The target is subunit epsilon of the F0F1 ATP synthase from Bdellovibrionales: MQLSLISPDKLVFNNKAVSSIAVVSTEGCLQVLKGHAPLLTTLGKGALKFYDINKKAFSSYFVEGGYLEVSPQGNVLILAETLKD

The starting binder is a 126-residue nanobody, numbered sequentially rather than by an antibody scheme: QVQLVESGGGLVQPGGSLRLSCAASGSVSKINSMGWYRQAPGKQRELVAHIIADTWIKYADSVKGRFTISRDNAKNTVYLQMNSLKPEDTAVYYCNEASISSLLKRLRGEPAYESWGQGTQVTVSS

The predicted pose of the binder on its target:
Amino acid sequence: MQLSLISPDKLVFNNKAVSSIAVVSTEGCLQVLKGHAPLLTTLGKGALKFYDINKKAFSSYFVEGGYLEVSPQGNVLILAETLKD
Amino acid sequence: QVQLVESGGGLVQPGGSLRLSCAASGSVSKINSMGWYRQAPGKQRELVAHIIADTWIKYADSVKGRFTISRDNAKNTVYLQMNSLKPEDTAVYYCNEASISSLLKRLRGEPAYESWGQGTQVTVSS
């Protein structure tokens, strides 16, 4: 599963190999794993946490507003309105 | 202010190919969304393909496998390669550009400015 993270001023990373993504959507907490159905949702205020396969570790950001899409291929795009380490 | 100019439209037989180009004048960030919409007579404008930050590509189901979007940031140009063209692909094709901030505003249901070209006609007929 690959994750891309974009803020209004930069591409934070592109097609990062991840095994799990946890984020706060406007409808509640959301977890994306391999095989997740296609999805479009807006993001609320909260942690973005994901397992980086190459680093073998979790990484975390704080997101305030945004958009998440899971493609039919199972890849994930996050557009973050505000993004903090 | 970004100005968009489409080219490459024309008349083609079913099964044929065309390549559309959209040149942007002015400064366009490589992370912005650029893409193609189309409008057939009597129909609403619909998404054909868009590309965000050279990494995220989305196609309409009706063109998947036949059309390819690509982007040349050095030339501020987005392309649409259209293969296996069908009569139902007949439409005016419009280029679009939007910043990430504009996309996020639109997703929240807020007014947002986007740039549009004037359109190029594609006609698929025997």

The site lies mostly on target strands, which present hydrophobic I6, Y67, V76, L77 and L79 alongside acidic E69. Loops add P8, D9, N14 and E81. The binder meets this surface with I31 in CDR1, with T55, W56 and K58 in CDR2, and with I100, L104, L107 and R108 in CDR3. Every structure and binding outcome here is computed, and none is measured.

## Candidate 1

The edit is S to I at position 101, where the binder's serine only grazes target P8. The calculation favors it, and it becomes the current lead. I101 rests against target P8 and E81, while binder I100 gains target L79 and binder L104 gains target Y67. The larger nonpolar side chain probably fills space that serine leaves open.

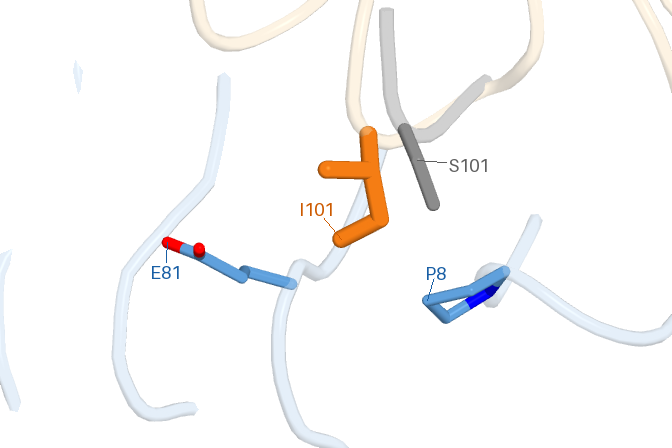
S to I at position 101 beside target P8 and E81, with the old side chain gray, the new one orange and target residues blue. These views use one predicted model apiece and draw its polar contacts as dashes; a bond that most other predictions lack is treated as absent in the text.

## Candidate 2

Binder T55 lies against target N14 and hydrogen bonds to it. With T to D at position 55, predicted affinity is far lower. D55 bonds to target N15 instead, and binder W56 loses target E69. Aspartate lacks threonine's methyl group and is costly to shield from water, which may explain why the replacement bond does not compensate.

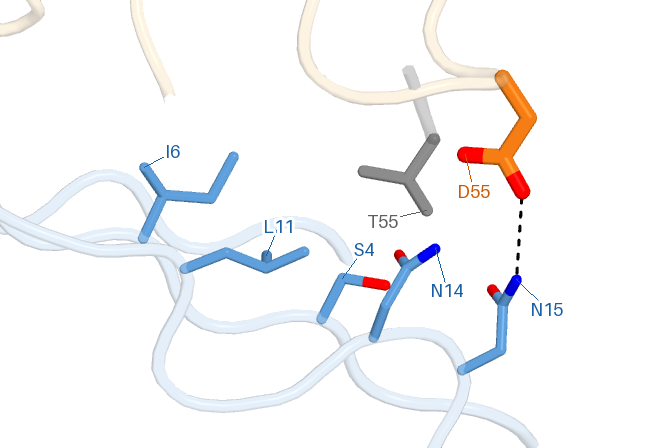
T to D at position 55, with target S4, I6, L11, N14 and N15.

## Candidate 3

Four edits come together: T to S at position 55, I to N at 101, L to Y at 104 and R to Q at 108. The old residues touch target N14, P8, G66, Y67, L79 and E81, with R108 forming a salt bridge to E81. This candidate is far inferior by the score, and the model cannot place it reliably. Lost nonpolar surface and charge are plausible causes, but no single edit can be blamed.

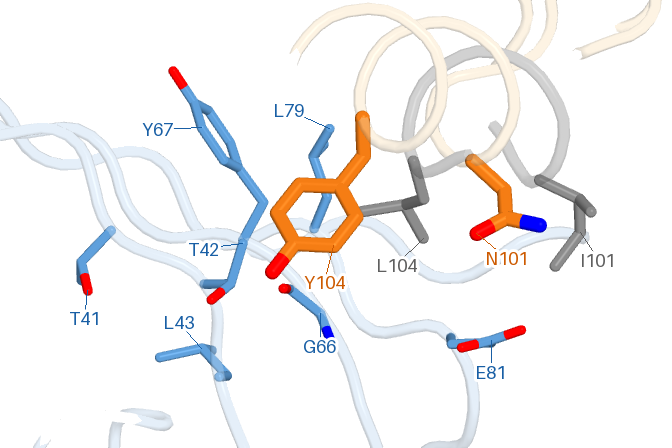
L to Y at position 104 and I to N at 101, overlaid on the lead's pose, with target T42, G66, Y67, L79 and E81 among the residues drawn.

## Candidate 4

The edit is W to F at position 56, whose indole spans target E69, S71, N75, V76 and L77. The result is a much poorer predicted binder. F56 keeps only V76 and L77, and binder K58 loses its salt bridge to E69. A single ring seems too small for this patch.

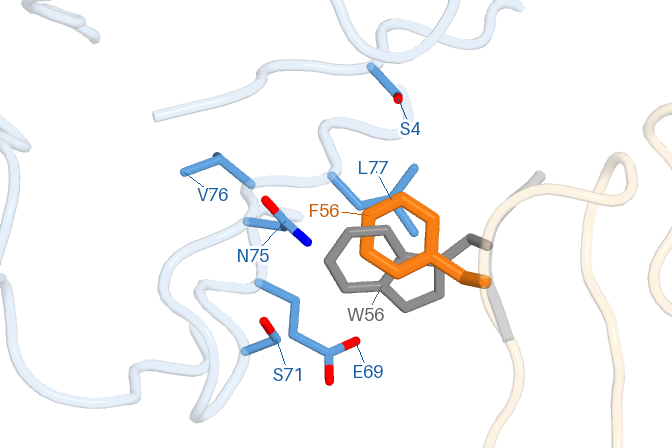
W to F at position 56, with target S4, E69, S71, N75, V76 and L77.

## Candidate 5

Binder L107 leans on target Y67. Changing L to W at position 107 is predicted to diminish binding. W107 touches both Y67 and L79, but binder L103 loses its contact with L79. The large ring may displace a neighbor rather than fill a vacancy.

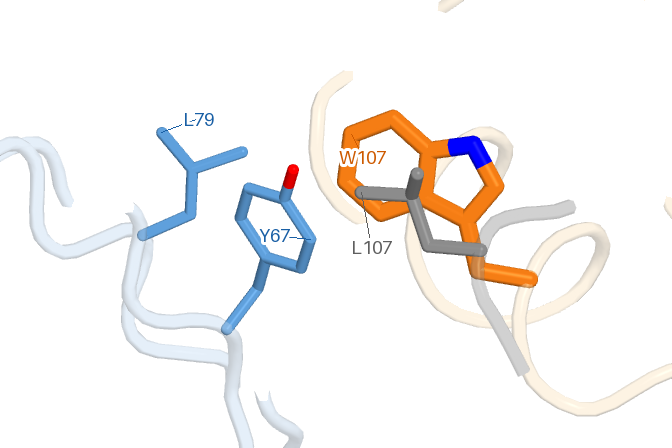
L to W at position 107, with target Y67 and L79.

## Candidate 6

The edit is L to V at position 104, where leucine contacts target G66, Y67, L79 and E81. The candidate is superior by the score and becomes the current lead. V104 keeps just G66 and L79, yet binder I52, A53 and I100 gain target L79, I6 and S7, respectively. A side chain that branches close to the backbone may let the surrounding residues settle more snugly.

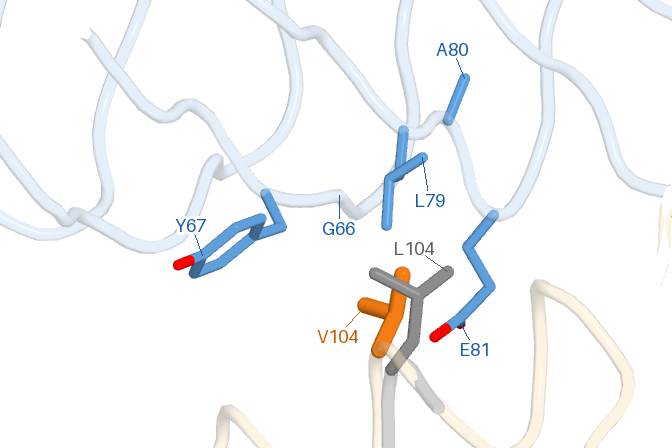
L to V at position 104, with target G66, Y67, L79, A80 and E81.

## Candidate 7

Binder R108 now touches target T42 as well as pairing with E81. With R to K at position 108, predicted affinity is essentially unchanged, so the lead stays. Lysine preserves both interactions, although binder I101 loses E81. Either positive side chain appears to serve.

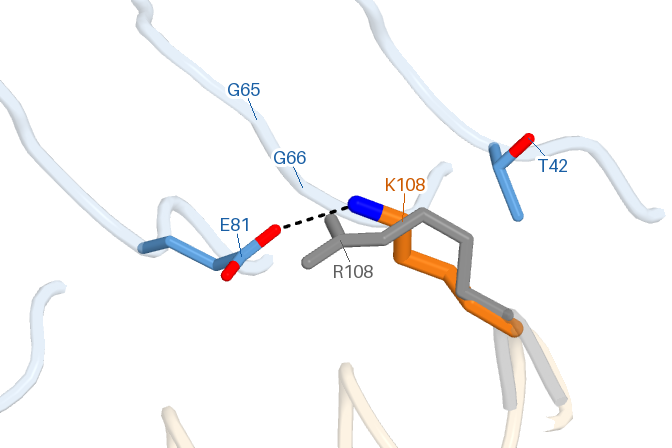
R to K at position 108, with target T42, G65, G66 and E81.

## Candidate 8

The edit is R to E at position 108, the same arginine that meets target T42 and E81. The calculation strongly disfavors it. E108 still touches T42 but puts a negative charge near E81, and binder A53, I100 and I101 each lose a contact. Replacing attraction with repulsion is the likely cause.

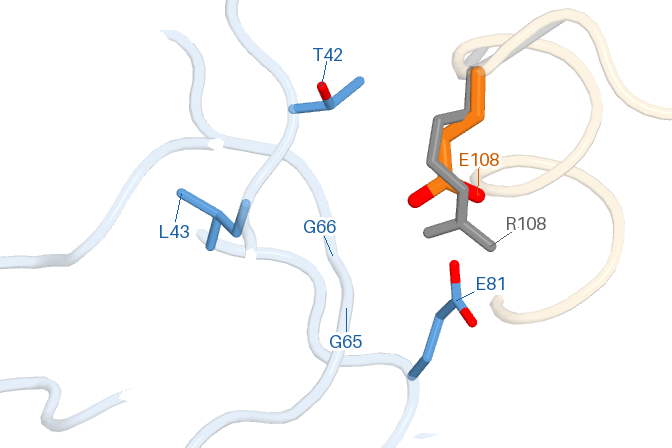
R to E at position 108, with target T42, L43, G65, G66 and E81.

## Candidate 9

Binder V104 sits against target G66 and L79. Changing V to I at position 104 leaves the score about level, and the lead is retained. I104 also reaches target A80 and E81, but binder A53, I100 and I101 each give up a contact. The gains and losses may cancel.

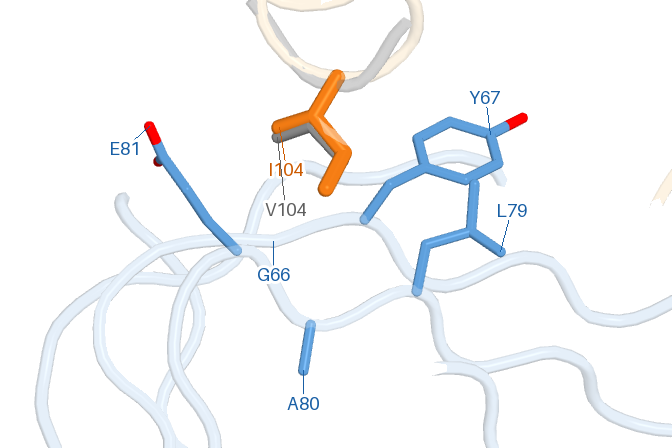
V to I at position 104, with target G66, Y67, L79, A80 and E81.

## Candidate 10

This candidate combines D to G at position 54, K to E at 58, V to I at 104 and R to K at 108. Binder D54 has no consistent partner, K58 forms a salt bridge with target E69, V104 touches G66 and L79, and R108 meets T42 and E81. Together the edits are predicted to boost binding, and all four pass into the current lead.

G54 likewise stays clear of the target, I104 adds A80 and E81, and K108 keeps its salt bridge. E58 now places a like charge near E69, so the contacts do not explain the gain. The edits at 104 and 108 are neutral individually, which points toward 54, 58 or a combined effect without isolating any of them.

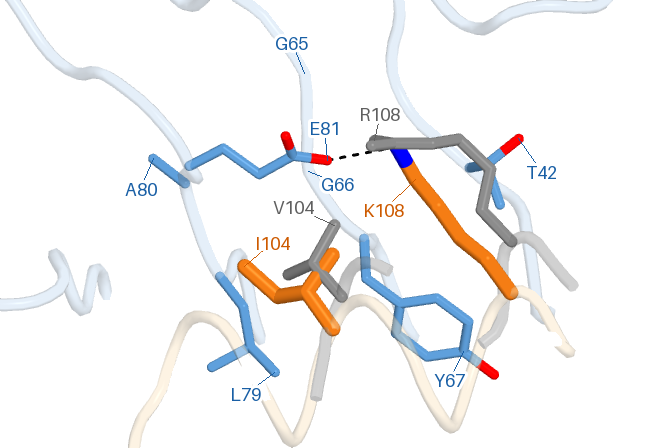
V to I at position 104 and R to K at 108, with target T42, G65, G66, Y67, L79, A80 and E81.

## Candidate 11

The edits are I to M at position 31, A to V at 53, W to G at 56 and L to V at 103. In the lead, I31 touches target D9 and K10, A53 touches I6, W56 covers S71 and N75 through L77, and L103 touches L79. Predicted affinity is much lower. M31 adds P8 and L11, but V53 loses I6, G56 merely brushes L77 and V103 hardly reaches L79. Given candidate 4, removing the indole is a likely contributor, though its share is unknown.

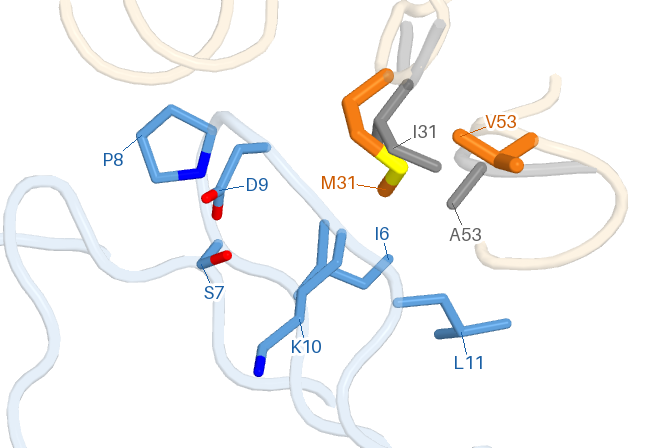
I to M at position 31 and A to V at 53, with target I6 through L11.

## Candidate 12

Here CDR3 receives I to V at position 100, I to R at 101, I to R at 104 and L to I at 107. The old residues cover target I6 through P8, G66, Y67 and L79 through E81. The candidate is heavily disfavored by the calculation, which finds no dependable binding arrangement. Two arginines may be hard to accommodate on this largely nonpolar surface, even near E81, but the four effects cannot be separated.

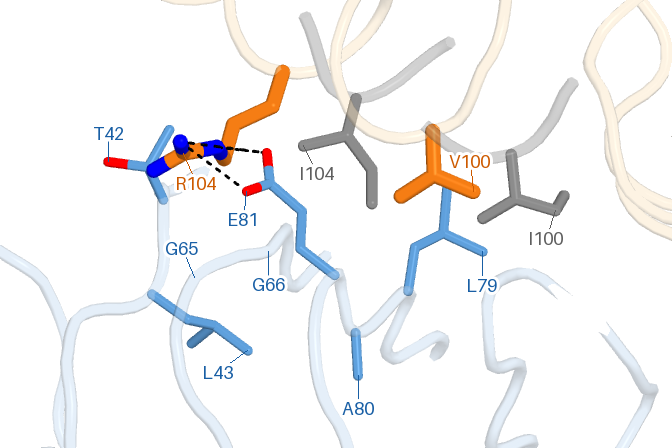
I to R at position 104 and I to V at 100, with target T42, L43, G65, G66, L79, A80 and E81.

## Candidate 13

The edit is I to T at position 52, where isoleucine makes only glancing contact with target I6, L77 and L79. It yields a far poorer predicted binder. T52 grazes I6 alone, and binder W56 loses target N75. Light contacts scarcely explain so large a drop, but I52 may exclude water from the hydrophobic patch or support the shape of CDR2.

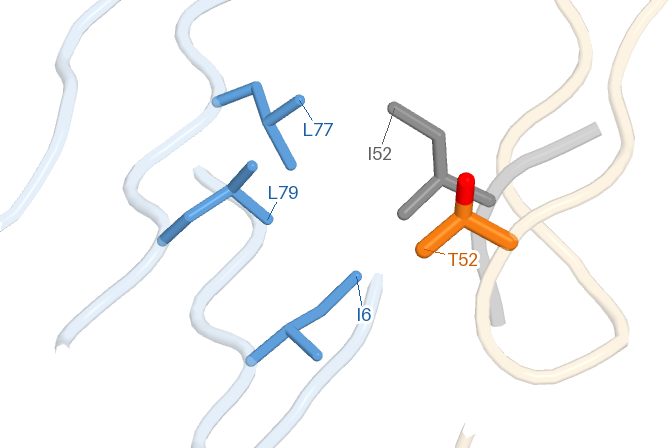
I to T at position 52, with target I6, L77 and L79.

## Candidate 14

Binder I104 contacts target G66, L79, A80 and E81. Changing I to F at position 104 is predicted to diminish binding sharply. F104 gains Y67 but loses L79 and A80, and binder I100, I101 and L103 each lose a contact. The rigid ring probably crowds a space suited to compact aliphatic residues.

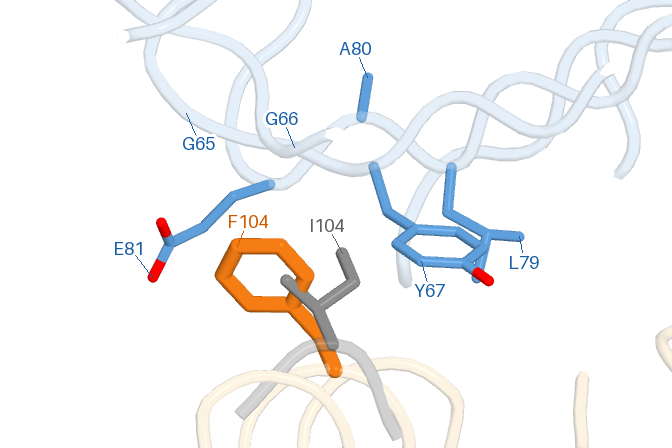
I to F at position 104, with target G65, G66, Y67, L79, A80 and E81.

## Candidate 15

The edits are E to K at position 58, I to S at 101, I to L at 104 and K to R at 108, leaving G54 as the only difference from the start. In the lead, E58 lies near target E69, I101 touches P8 and E81, I104 touches G66 and L79 through E81, and K108 meets T42 and E81. By the score, the candidate is greatly inferior.

K58 approaches E69 without a salt bridge, S101 barely reaches P8, L104 trades A80 for Y67, and R108 keeps E81 but loses T42. The drop is consistent with undoing the gains of candidates 1 and 6, and G54 alone does not sustain the improvement.

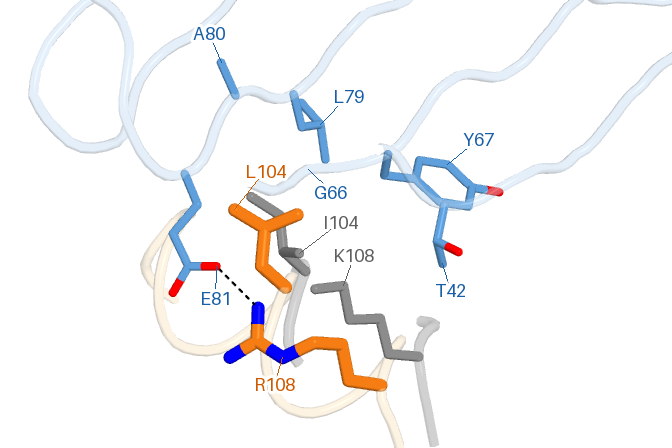
I to L at position 104 and K to R at 108, with target T42, G66, Y67, L79, A80 and E81.

## Candidate 16

The edit is I to V at position 104, which shortens the side chain lying against target G66, L79, A80 and E81. The calculation shows no real preference, so the lead keeps isoleucine. V104 exchanges A80 for Y67 and retains the rest. As in candidate 9, the two beta-branched residues appear interchangeable.

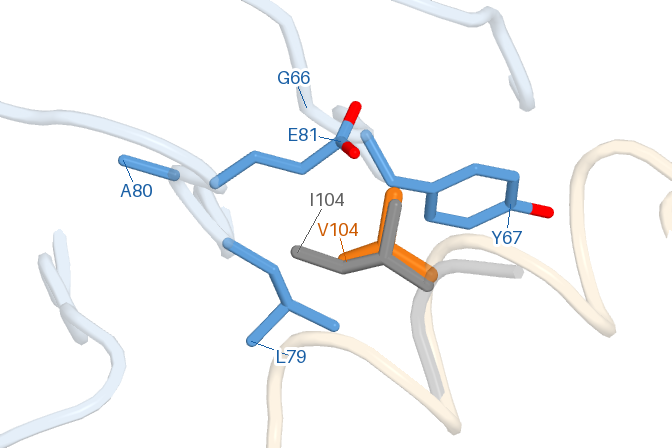
I to V at position 104, with target G66, Y67, L79, A80 and E81.

## Candidate 17

Binder L103 rests on target L79. With L to G at position 103, predicted affinity is far lower. G103 makes no lasting contact, and binder I104 loses target A80. Glycine removes hydrophobic cover and may also loosen the CDR3 backbone.

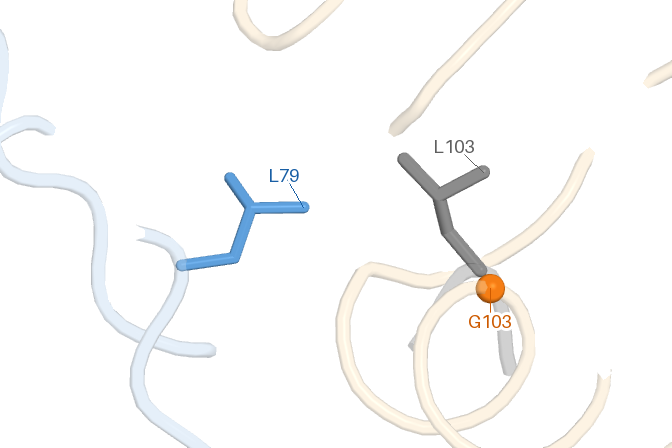
L to G at position 103, with target L79.

## What the predictions favor

The best design is candidate 10, a far better predicted binder than the start, with a confidently modelled interface. It differs from the start at G54, E58, I101, I104 and K108: QVQLVESGGGLVQPGGSLRLSCAASGSVSKINSMGWYRQAPGKQRELVAHIIAGTWIEYADSVKGRFTISRDNAKNTVYLQMNSLKPEDTAVYYCNEASIISLIKRLKGEPAYESWGQGTQVTVSS

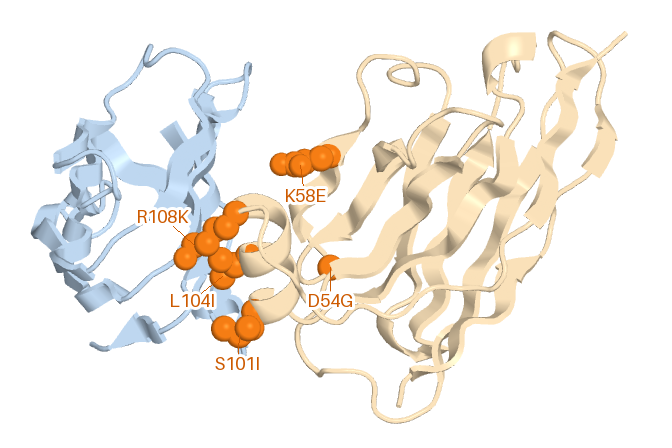
The whole final complex, with the target pale blue, the binder pale orange and side chains that differ from the start shown as orange spheres.

The predictions favor a closely fitted hydrophobic CDR3. Binder I100 and I101 cover the region around target P8, L103 rests on L79, and L107 meets Y67. Position 104, against target G66 and L79, does best with valine or isoleucine. Position 108 calls for lysine or arginine to pair with target E81.

In CDR2, the calculation prefers tryptophan at 56 across target S71 and N75 through L77, threonine at 55 beside N14, and isoleucine at 52 despite its light contacts. The salt bridge from 58 to target E69 appears dispensable, although the separate effects of G54 and E58 remain unresolved.

The changes to avoid, by these predictions, are bulky aromatics at 104 or 107, negative charge at 55 or 108, and smaller side chains at 52, 56 or 103.